The binder covered a surface of UPF0102 protein ALMA_0671, from Alloscardovia, formed by a helix, a neighbouring strand and several loops. Hydrophobic side chains lay there among positively charged ones, mostly arginines.

Target sequence: MTTTSTLLPPDSGDDSTRGRAPLRPSSTLGRFGENYACEYLTALGWSVLDRNWYCRFGEIDIVALCPETGEMKVPVLVFIEVKTRTSRAYGDPLDAITPTKCVHLRKAAVSWMAQHHAQTPRLVRFDAIGIIVTRGTVTELTHVRRIGS

Starting minibinder, 94 residues: MIMYQDYFELDDGYAVLVEVFEEGEDGSLKALVSVIAPDGEEYLLEYDIEYDDGYVELYLSPDSDSDVELTDDIEDQIKEKVKEVVKQYKEDMQ

Structure prediction before any mutation:
């Protein structure tokens, strides 16, 4: 059961809600990739806690919990960037994740945690998921753990 | 990278979330702190950290929000919580 953070907030209304700063230019392709990424994470046994969360430092695509029975002996809160493209002609989708983006993601993550501090685990990580979509079908998914080095 | 966070309630209705991490090729130690004031406003502080054998020195970064007004007592409490998280991070991540 996911949270109530799906498509219910107004997208074109007052930006005082969980809206986006600034609005993303192409929401259809990105939405498709994010949905696929969430299904992938759920299949790994992770819990998706939030999606498309916005604050003055930027947007977080996915917030997920990797359980203690997953990759590590302890639960880890994971902030995930999803990059979706229709081809590799312009390089790996994940090449677009720059040091500057990582700084903004860290600031947004600390803001998210401050607002959701109850039950937030001590360990926090940033991951990225790159997705290639061809004719409406995902043809590649790359999950890179521990970005931001 | 893996980061440590912890949350603390301070005096006078303040609360903080402290996140400690390493940045850059040299692994410089830093903290980001979300300060929640009693009125619900959020301020972000950033510290550069020097760590040497359990000794922690904190230097407030000019990248920090400048419009937050904190008493000396609240500032001291924030710094002490940052130092706590730094020490735990170094103990667990070494």
């Amino acid at each position: 059961m996911t949270t109530t953070s799906t498509l219910l907030p107004p997208d074109s209304g007052d930006d005082s809600t969980r809206g986006r700063a600034p609005l993303r230019p192409s929401s259809t392709l990105g939405r498709f990739g994010e949905n696929y990424a969430c299904e992938y994470l759920t299949a790994l046994g992770w819990s998706v806690l939030d999606r498309n969360w916005y604050c003055r430092f930027g947007e977080i695509d996915i917030v997920a919990l990797c359980p203690e029975t997953g990759e590590m002996k302890v639960p880890v809160l994971v902030f995930i960037e999803v990059k979706t493209r229709t081809s590799r002609a312009y390089g790996d989708p994940l090449d677009a994740i720059t040091p500057t983006k990582c700084v903004h993601l860290r600031k947004a993550a600390v803001s998210w945690m401050a607002q959701h501090h109850a039950q937030t685990p001590r360990l926090v990580r940033f991951d990225a998921i790159g997705i290639i979509v061809t004719r409406g079908t995902v043809t590649e998914l790359t999950h890179v753990r521990r970005i931001g080095s | 990278m893996i980061m440590y966070q912890d949350y603390f309630e301070l005096d006078d209705g303040y609360a903080v979330l402290v996140e400690v991490f390493e940045e850059g090729e040299d692994g410089s130690l830093k903290a980001l702190v979300s300060v929640i004031a009693p009125d619900g406003e959020e301020y972000l502080l950033e510290y550069d950290i020097e760590y040497d054998d359990g000794y922690v020195e904190l230097y407030l970064s000019p990248d920090s929000d400048s419009d937050v007004e904190l008493t000396d007592d609240i500032e001291d409490q924030i710094k002490e919580k940052v130092k706590e998280v730094v020490k735990q991070y170094k103990e667990d991540m070494q």

The binder's first strand paired with the target through backbone hydrogen bonds, from M1 to target R146, M3 to target V124 and Q5 to target R122. Further across the binder's sheet, L17, E19, F21 and L32 rested against the target helix, which presented R106, K107, V110, M113 and A114. Binder E23 and D65 formed salt bridges with target R106 and R56, respectively.

All structures and effects on binding came from a computational model, not from measurement. Each design below was made from the working design, the best one up to that point, and compared with it.

## Design 1: Q5E/L17W

Q5E/L17W was predicted to destabilize the complex severely. Binder Q5 had hydrogen-bonded to the backbone of target T120 and P121, while binder L17 lay against target M113 and A114. The variant could not be placed reliably, so its contacts were unknown. Glutamate lacks glutamine's hydrogen-bond donor and tryptophan needs much more room than leucine, so either substitution could have been responsible.

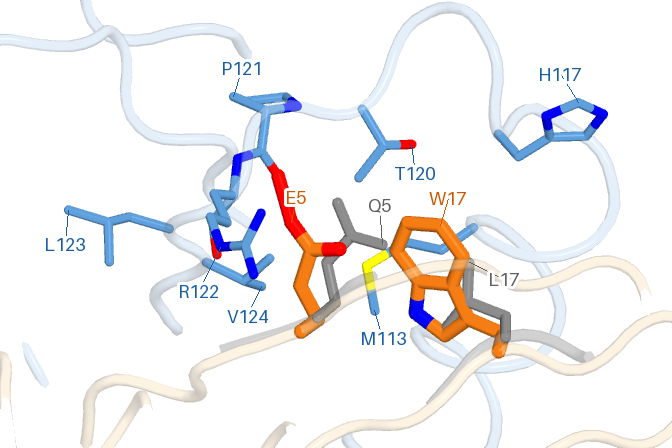
Q5E/L17W near target M113, H117 and T120 to V124, with old side chains in gray, new ones in orange and target residues in blue. Throughout, dashed lines are the polar contacts of just the one model drawn; a bond that most other predictions lack is treated as absent in the text.

## Design 2: Q5K

With Q5K, the modelled interaction got weaker. Lysine kept the glutamine's contacts and added a hydrogen bond to target T120, and binder E46 gained a salt bridge with target K107. These contacts did not explain the loss, though burying a positive charge near target R122 may have been costly.

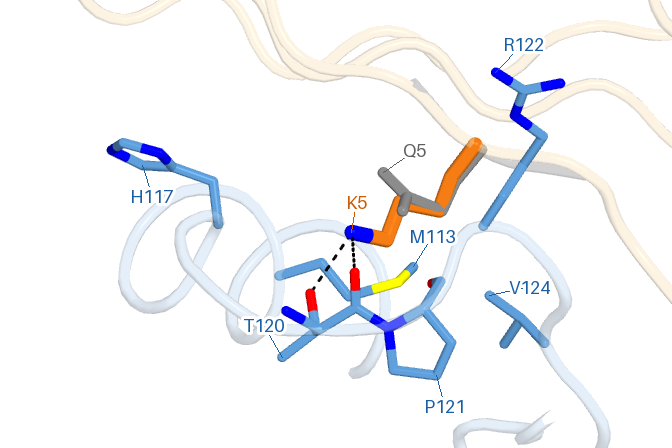
Q5K among target M113, H117, T120, P121, R122 and V124.

## Design 3: Y7L/E23D

The pair Y7L/E23D was predicted to be highly damaging. Binder Y7 had leaned on target H117, and binder E23 had paired with target R106, but no dependable arrangement emerged for the variant. Losing the aromatic ring, shortening the acid's reach, or both may have loosened the interface.

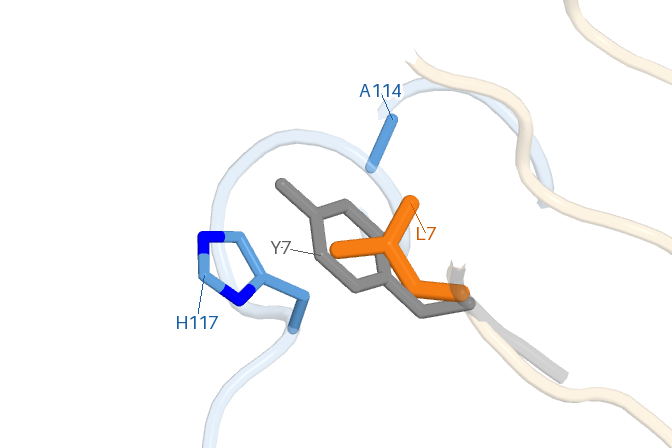
Y7L beside target A114 and H117.

## Design 4: E25D

E25D was predicted to be neutral. Neither acid made a lasting contact with the target from this binder loop, which probably explains why side-chain length mattered so little. The substitution was not kept.

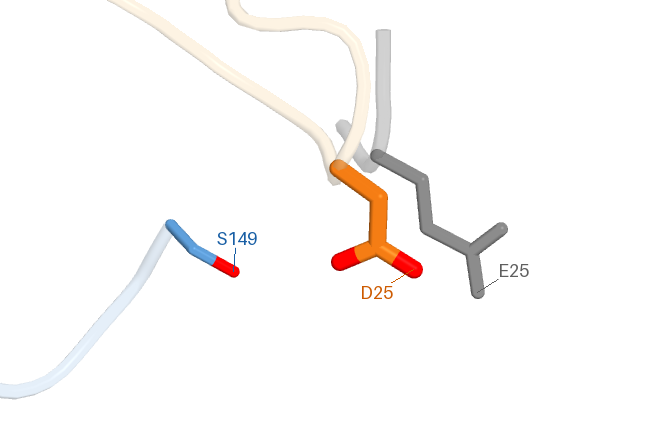
E25D shown with target S149.

## Design 5: M3Q/Q88W

M3Q/Q88W made the modelled interaction much weaker. Binder M3 had nestled against target V124 and F126, whereas Q88, in the binder's helix, only grazed target R122. The model found no trustworthy placement afterwards. A polar amide would plausibly suit that hydrophobic patch poorly, but its effect could not be separated from the tryptophan's.

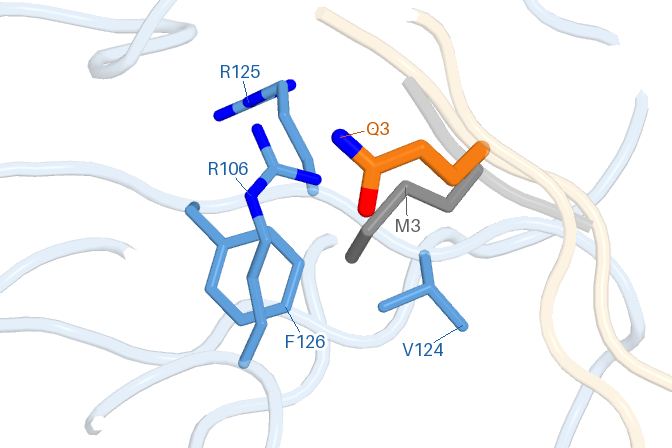
M3Q near target R106, V124, R125 and F126.

## Design 6: M3L

M3L was predicted to be strongly deleterious. Leucine retained the backbone hydrogen bond to target V124 and still touched target V124 and F126, while binder L32 lost contact with target K107. So small a change hardly accounted for the outcome. Perhaps the long, flexible methionine fitted where a branched side chain could not settle as well.

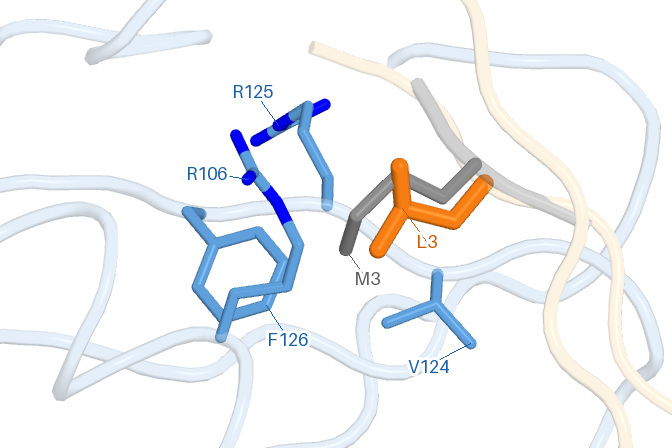
M3L with target R106, V124, R125 and F126.

## Design 7: L32M/E46Q

L32M/E46Q was predicted to destabilize the complex. On the binder's third strand, methionine met target R106, K107 and V110 just as leucine had. On the fourth, residue 46 only brushed target K107 before and after. The contacts thus offered no explanation, although the altered shape at 32 or the loss of negative charge near a lysine might have contributed.

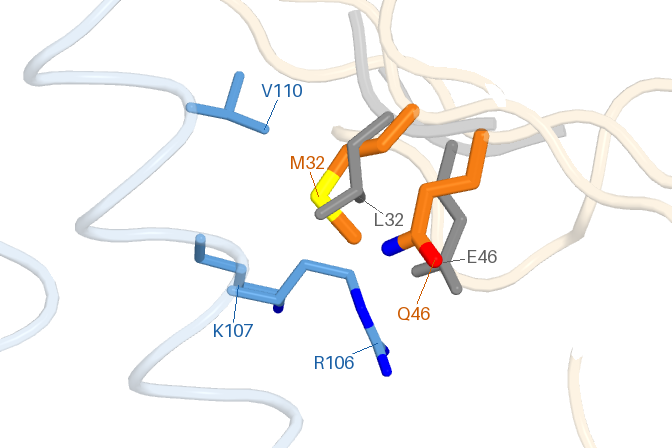
L32M/E46Q alongside target R106, K107 and V110.

## Design 8: Y7Q

The modelled interaction weakened with Y7Q. Tyrosine had rested against target H117 from the binder's first strand, whereas glutamine merely skimmed target M113 and T120. This single substitution suggested that a broad aromatic ring gave the histidine a better surface than a flexible amide did.

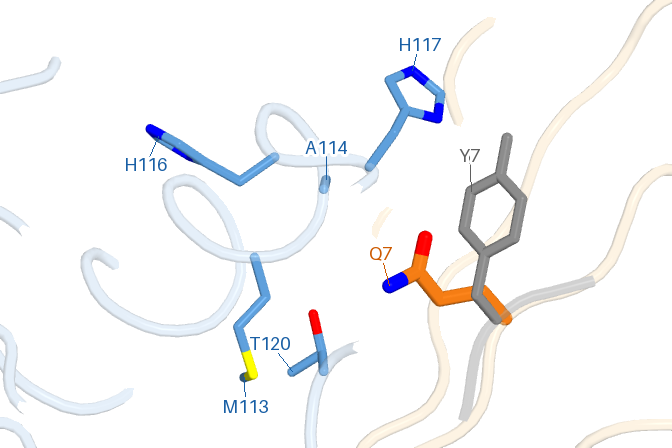
Y7Q near target M113, A114, H116, H117 and T120.

## Design 9: D6N

D6N was predicted to stabilize the complex. The aspartate, on the binder's first strand, had made no persistent contact with the target. Asparagine both lay against target R122 and hydrogen-bonded to it. An acid might seem the natural partner for arginine, but a neutral amide can also accept a hydrogen bond, and it costs less to remove from water, which may have helped here. D6N was carried forward into the working design.

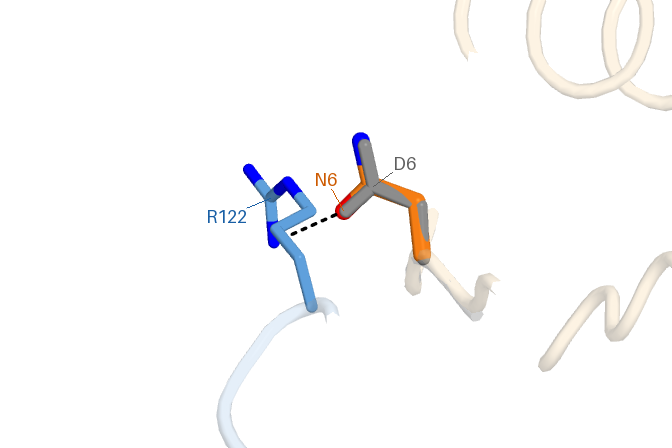
D6N next to target R122.

## Design 10: L17N

Added to the D6N working design, L17N was predicted to be deleterious. Asparagine kept leucine's contacts with target M113 and A114 and also reached target V110. Other binder residues gained contacts with the target helix, but binder M3 and Q5 no longer packed against target R125 and T120, respectively. A polar amide was probably a poor match for this hydrophobic helix face, however much of it was touched.

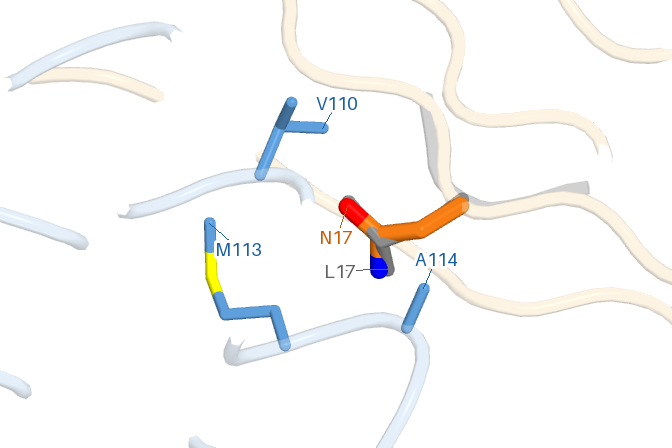
L17N facing target V110, M113 and A114.

## Design 11: E19D/E46A

E19D/E46A was predicted to destabilize the complex greatly. In the working design, binder E19 lay against target V110, and binder E46 formed a salt bridge with target K107. The variant bound in a different orientation, with its D19 paired to target R106 and its A46 lacking any regular partner. The new salt bridge evidently did not make up for the other changes, though neither substitution could be blamed alone.

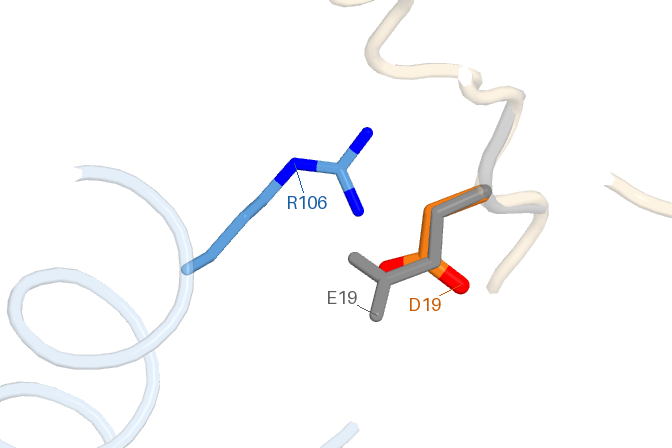
E19D near target R106, with the old binder laid onto the new pose.

## Design 12: S34I

After S34I, the modelled interaction became far weaker. Serine, on the binder's third strand, had only lightly touched target V110 and A114. Isoleucine contacted target R106, K107 and V110, but with the binder repositioned. The likely reading is that the original arrangement had no room for a bulky, branched side chain there.

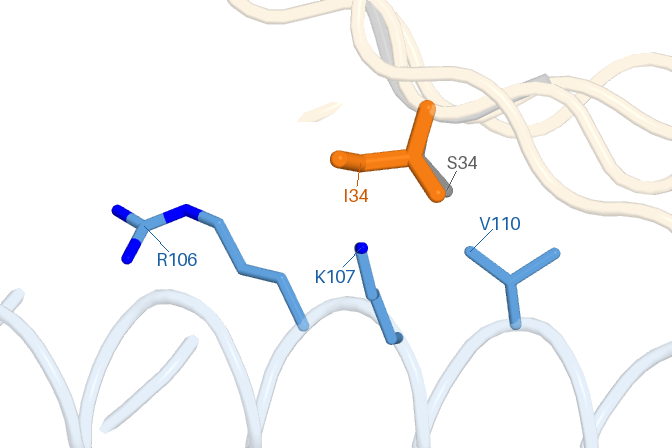
S34I with target R106, K107 and V110, the old binder superimposed on the new pose.

## Design 13: L17V

L17V was predicted to be very damaging. Valine still met target M113 and A114, and binder S34 and I36 gained contacts with the target helix. However, binder M3 lost target R125, and binder Q5 lost its hydrogen bond to the backbone of target T120. As with asparagine, a replacement smaller than leucine may have drawn the sheet toward the helix at the first strand's expense.

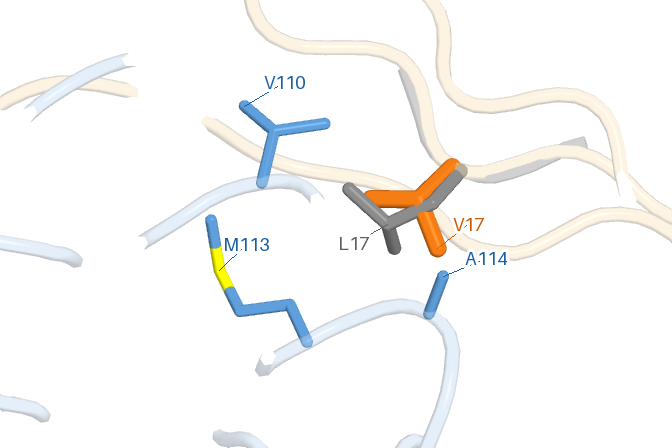
L17V opposite target V110, M113 and A114.

## Design 14: A15S

A15S was predicted to be tolerated, with no clear gain. Neither side chain engaged the target consistently from this spot on the binder's second strand. Binder I2 lost a contact with target M72, apparently at little cost. The working design kept its alanine.

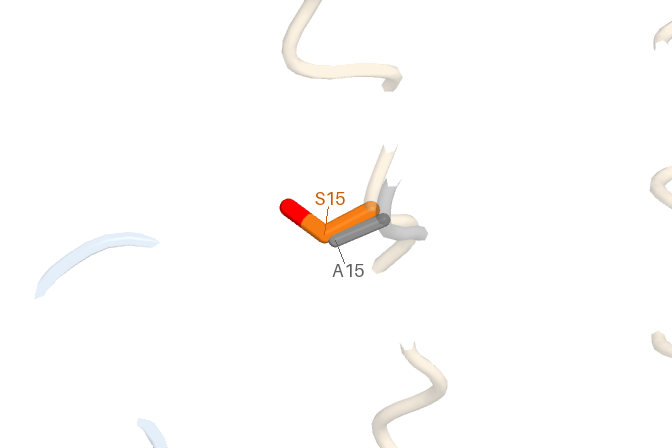
A15S, with no target residue close enough to be drawn.

## Design 15: I2T

I2T weakened the modelled interaction sharply. Isoleucine, early in the binder's first strand, had contacted target M72, L123, R125 and R146, of which threonine retained only L123. Binder M3 traded target R125 for R106, and binder Q5 lost its hold on target T120. In this background, the smaller, more polar residue seemed to seat the strand less well.

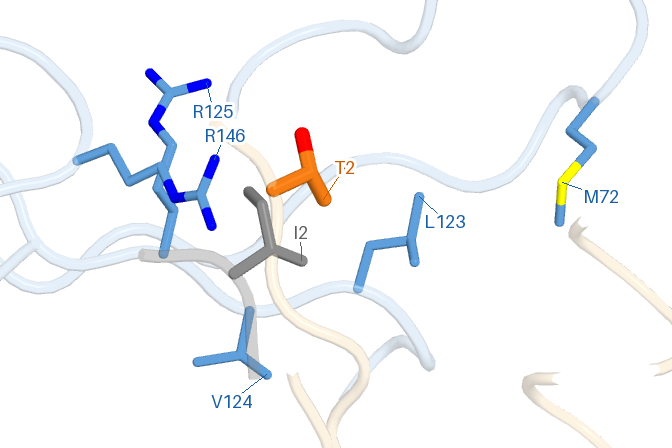
I2T among target M72, L123, V124, R125 and R146.

## Design 16: F21M/E42A

Together, F21M/E42A were predicted to be severely deleterious. Binder F21 had lain against target R106, and binder E42 had hydrogen-bonded to target S111 and R56. The binder adopted another orientation, in which its M21 had no stable contact and its A42 touched target F57 and K107. Losing either the ring against arginine or the polar anchor could have prompted the shift.

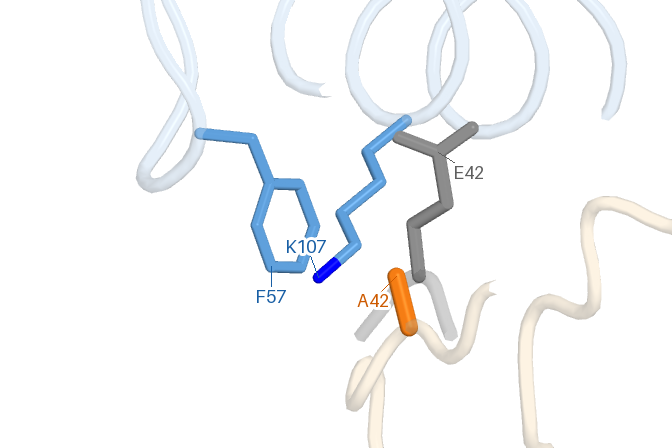
E42A beside target F57 and K107, with the old binder overlaid on the new pose.

## Design 17: I2T/E19G

I2T/E19G was predicted to be beneficial. Of isoleucine's target partners, threonine kept only R146, and glycine gave up the glutamate's contact with target V110. Binder M3 and L17 now reached V110 instead, and binder M1 gained target F126, although binder M3, Y4 and Q5 lost packing against target R125, L123 and T120, respectively.

Because I2T alone had been strongly unfavorable in the same working design, the reversal could be traced to E19G. Removing a charged side chain from beside the target's valine may have let hydrophobic neighbours close around it. E19G was never tried alone, so whether threonine helped or hindered in its presence remained unknown. Both substitutions were carried forward.

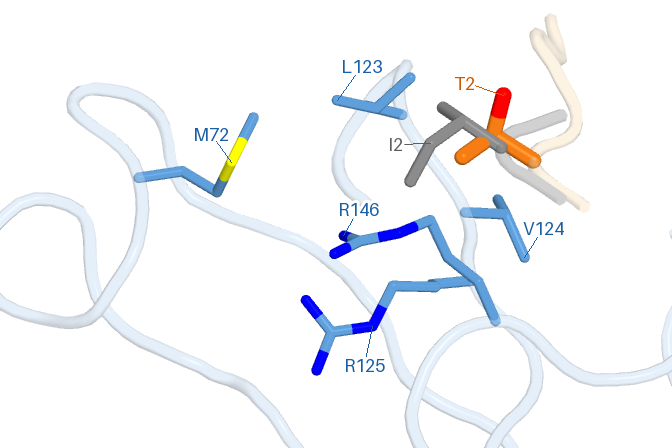
I2T shown with target M72, L123, V124, R125 and R146.

## The final design

The best design overall was I2T/D6N/E19G, predicted to form a far more stable complex than the starting binder, with an interface modelled at high confidence.

Final sequence: MTMYQNYFELDDGYAVLVGVFEEGEDGSLKALVSVIAPDGEEYLLEYDIEYDDGYVELYLSPDSDSDVELTDDIEDQIKEKVKEVVKQYKEDMQ

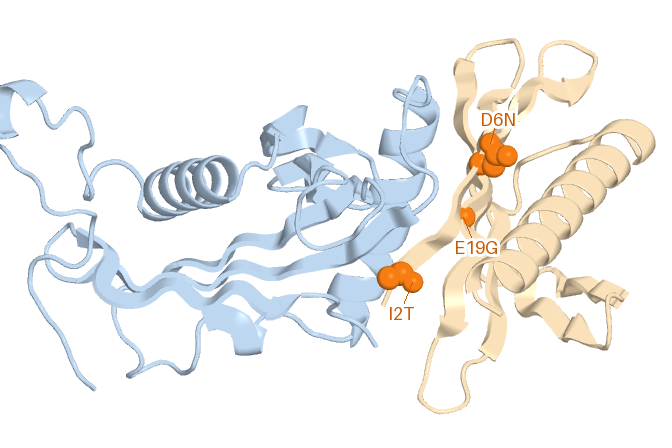
The whole final complex, with the target in pale blue, the binder in pale orange and the side chains that differ from the start as orange spheres.

## What this target wants from a binder

The predictions favored a first strand paired with the target's backbone through binder positions 1, 3 and 5. Along it, they preferred methionine at 3 against target V124 and F126, glutamine at 5 beside target T120 and P121, asparagine at 6 against target R122, and an aromatic tyrosine at 7 against target H117.

Over the target's V110, M113 and A114, they favored closely fitted hydrophobic contact, with leucine at binder position 17, a small residue at 34 and, at least alongside T2, glycine at 19. The final binder also retained L32 against the helix, F21 and E23 at target R106, and E42 at target S111, though these were only changed in pairs and their individual worth was uncertain. Binder L44, against target F57 and K107, and binder D65, paired with target R56, were never varied.

The predictions argued against lysine at binder position 5, smaller or polar residues at 17, added bulk at 34, and threonine at 2 while E19 remained. Even the conservative M3L and L17V carried large predicted penalties, and new salt bridges did not guarantee a gain. Despite the target's many positive charges, both predicted improvements replaced a binder acid with a neutral residue, suggesting that local fit mattered more than overall opposite charge.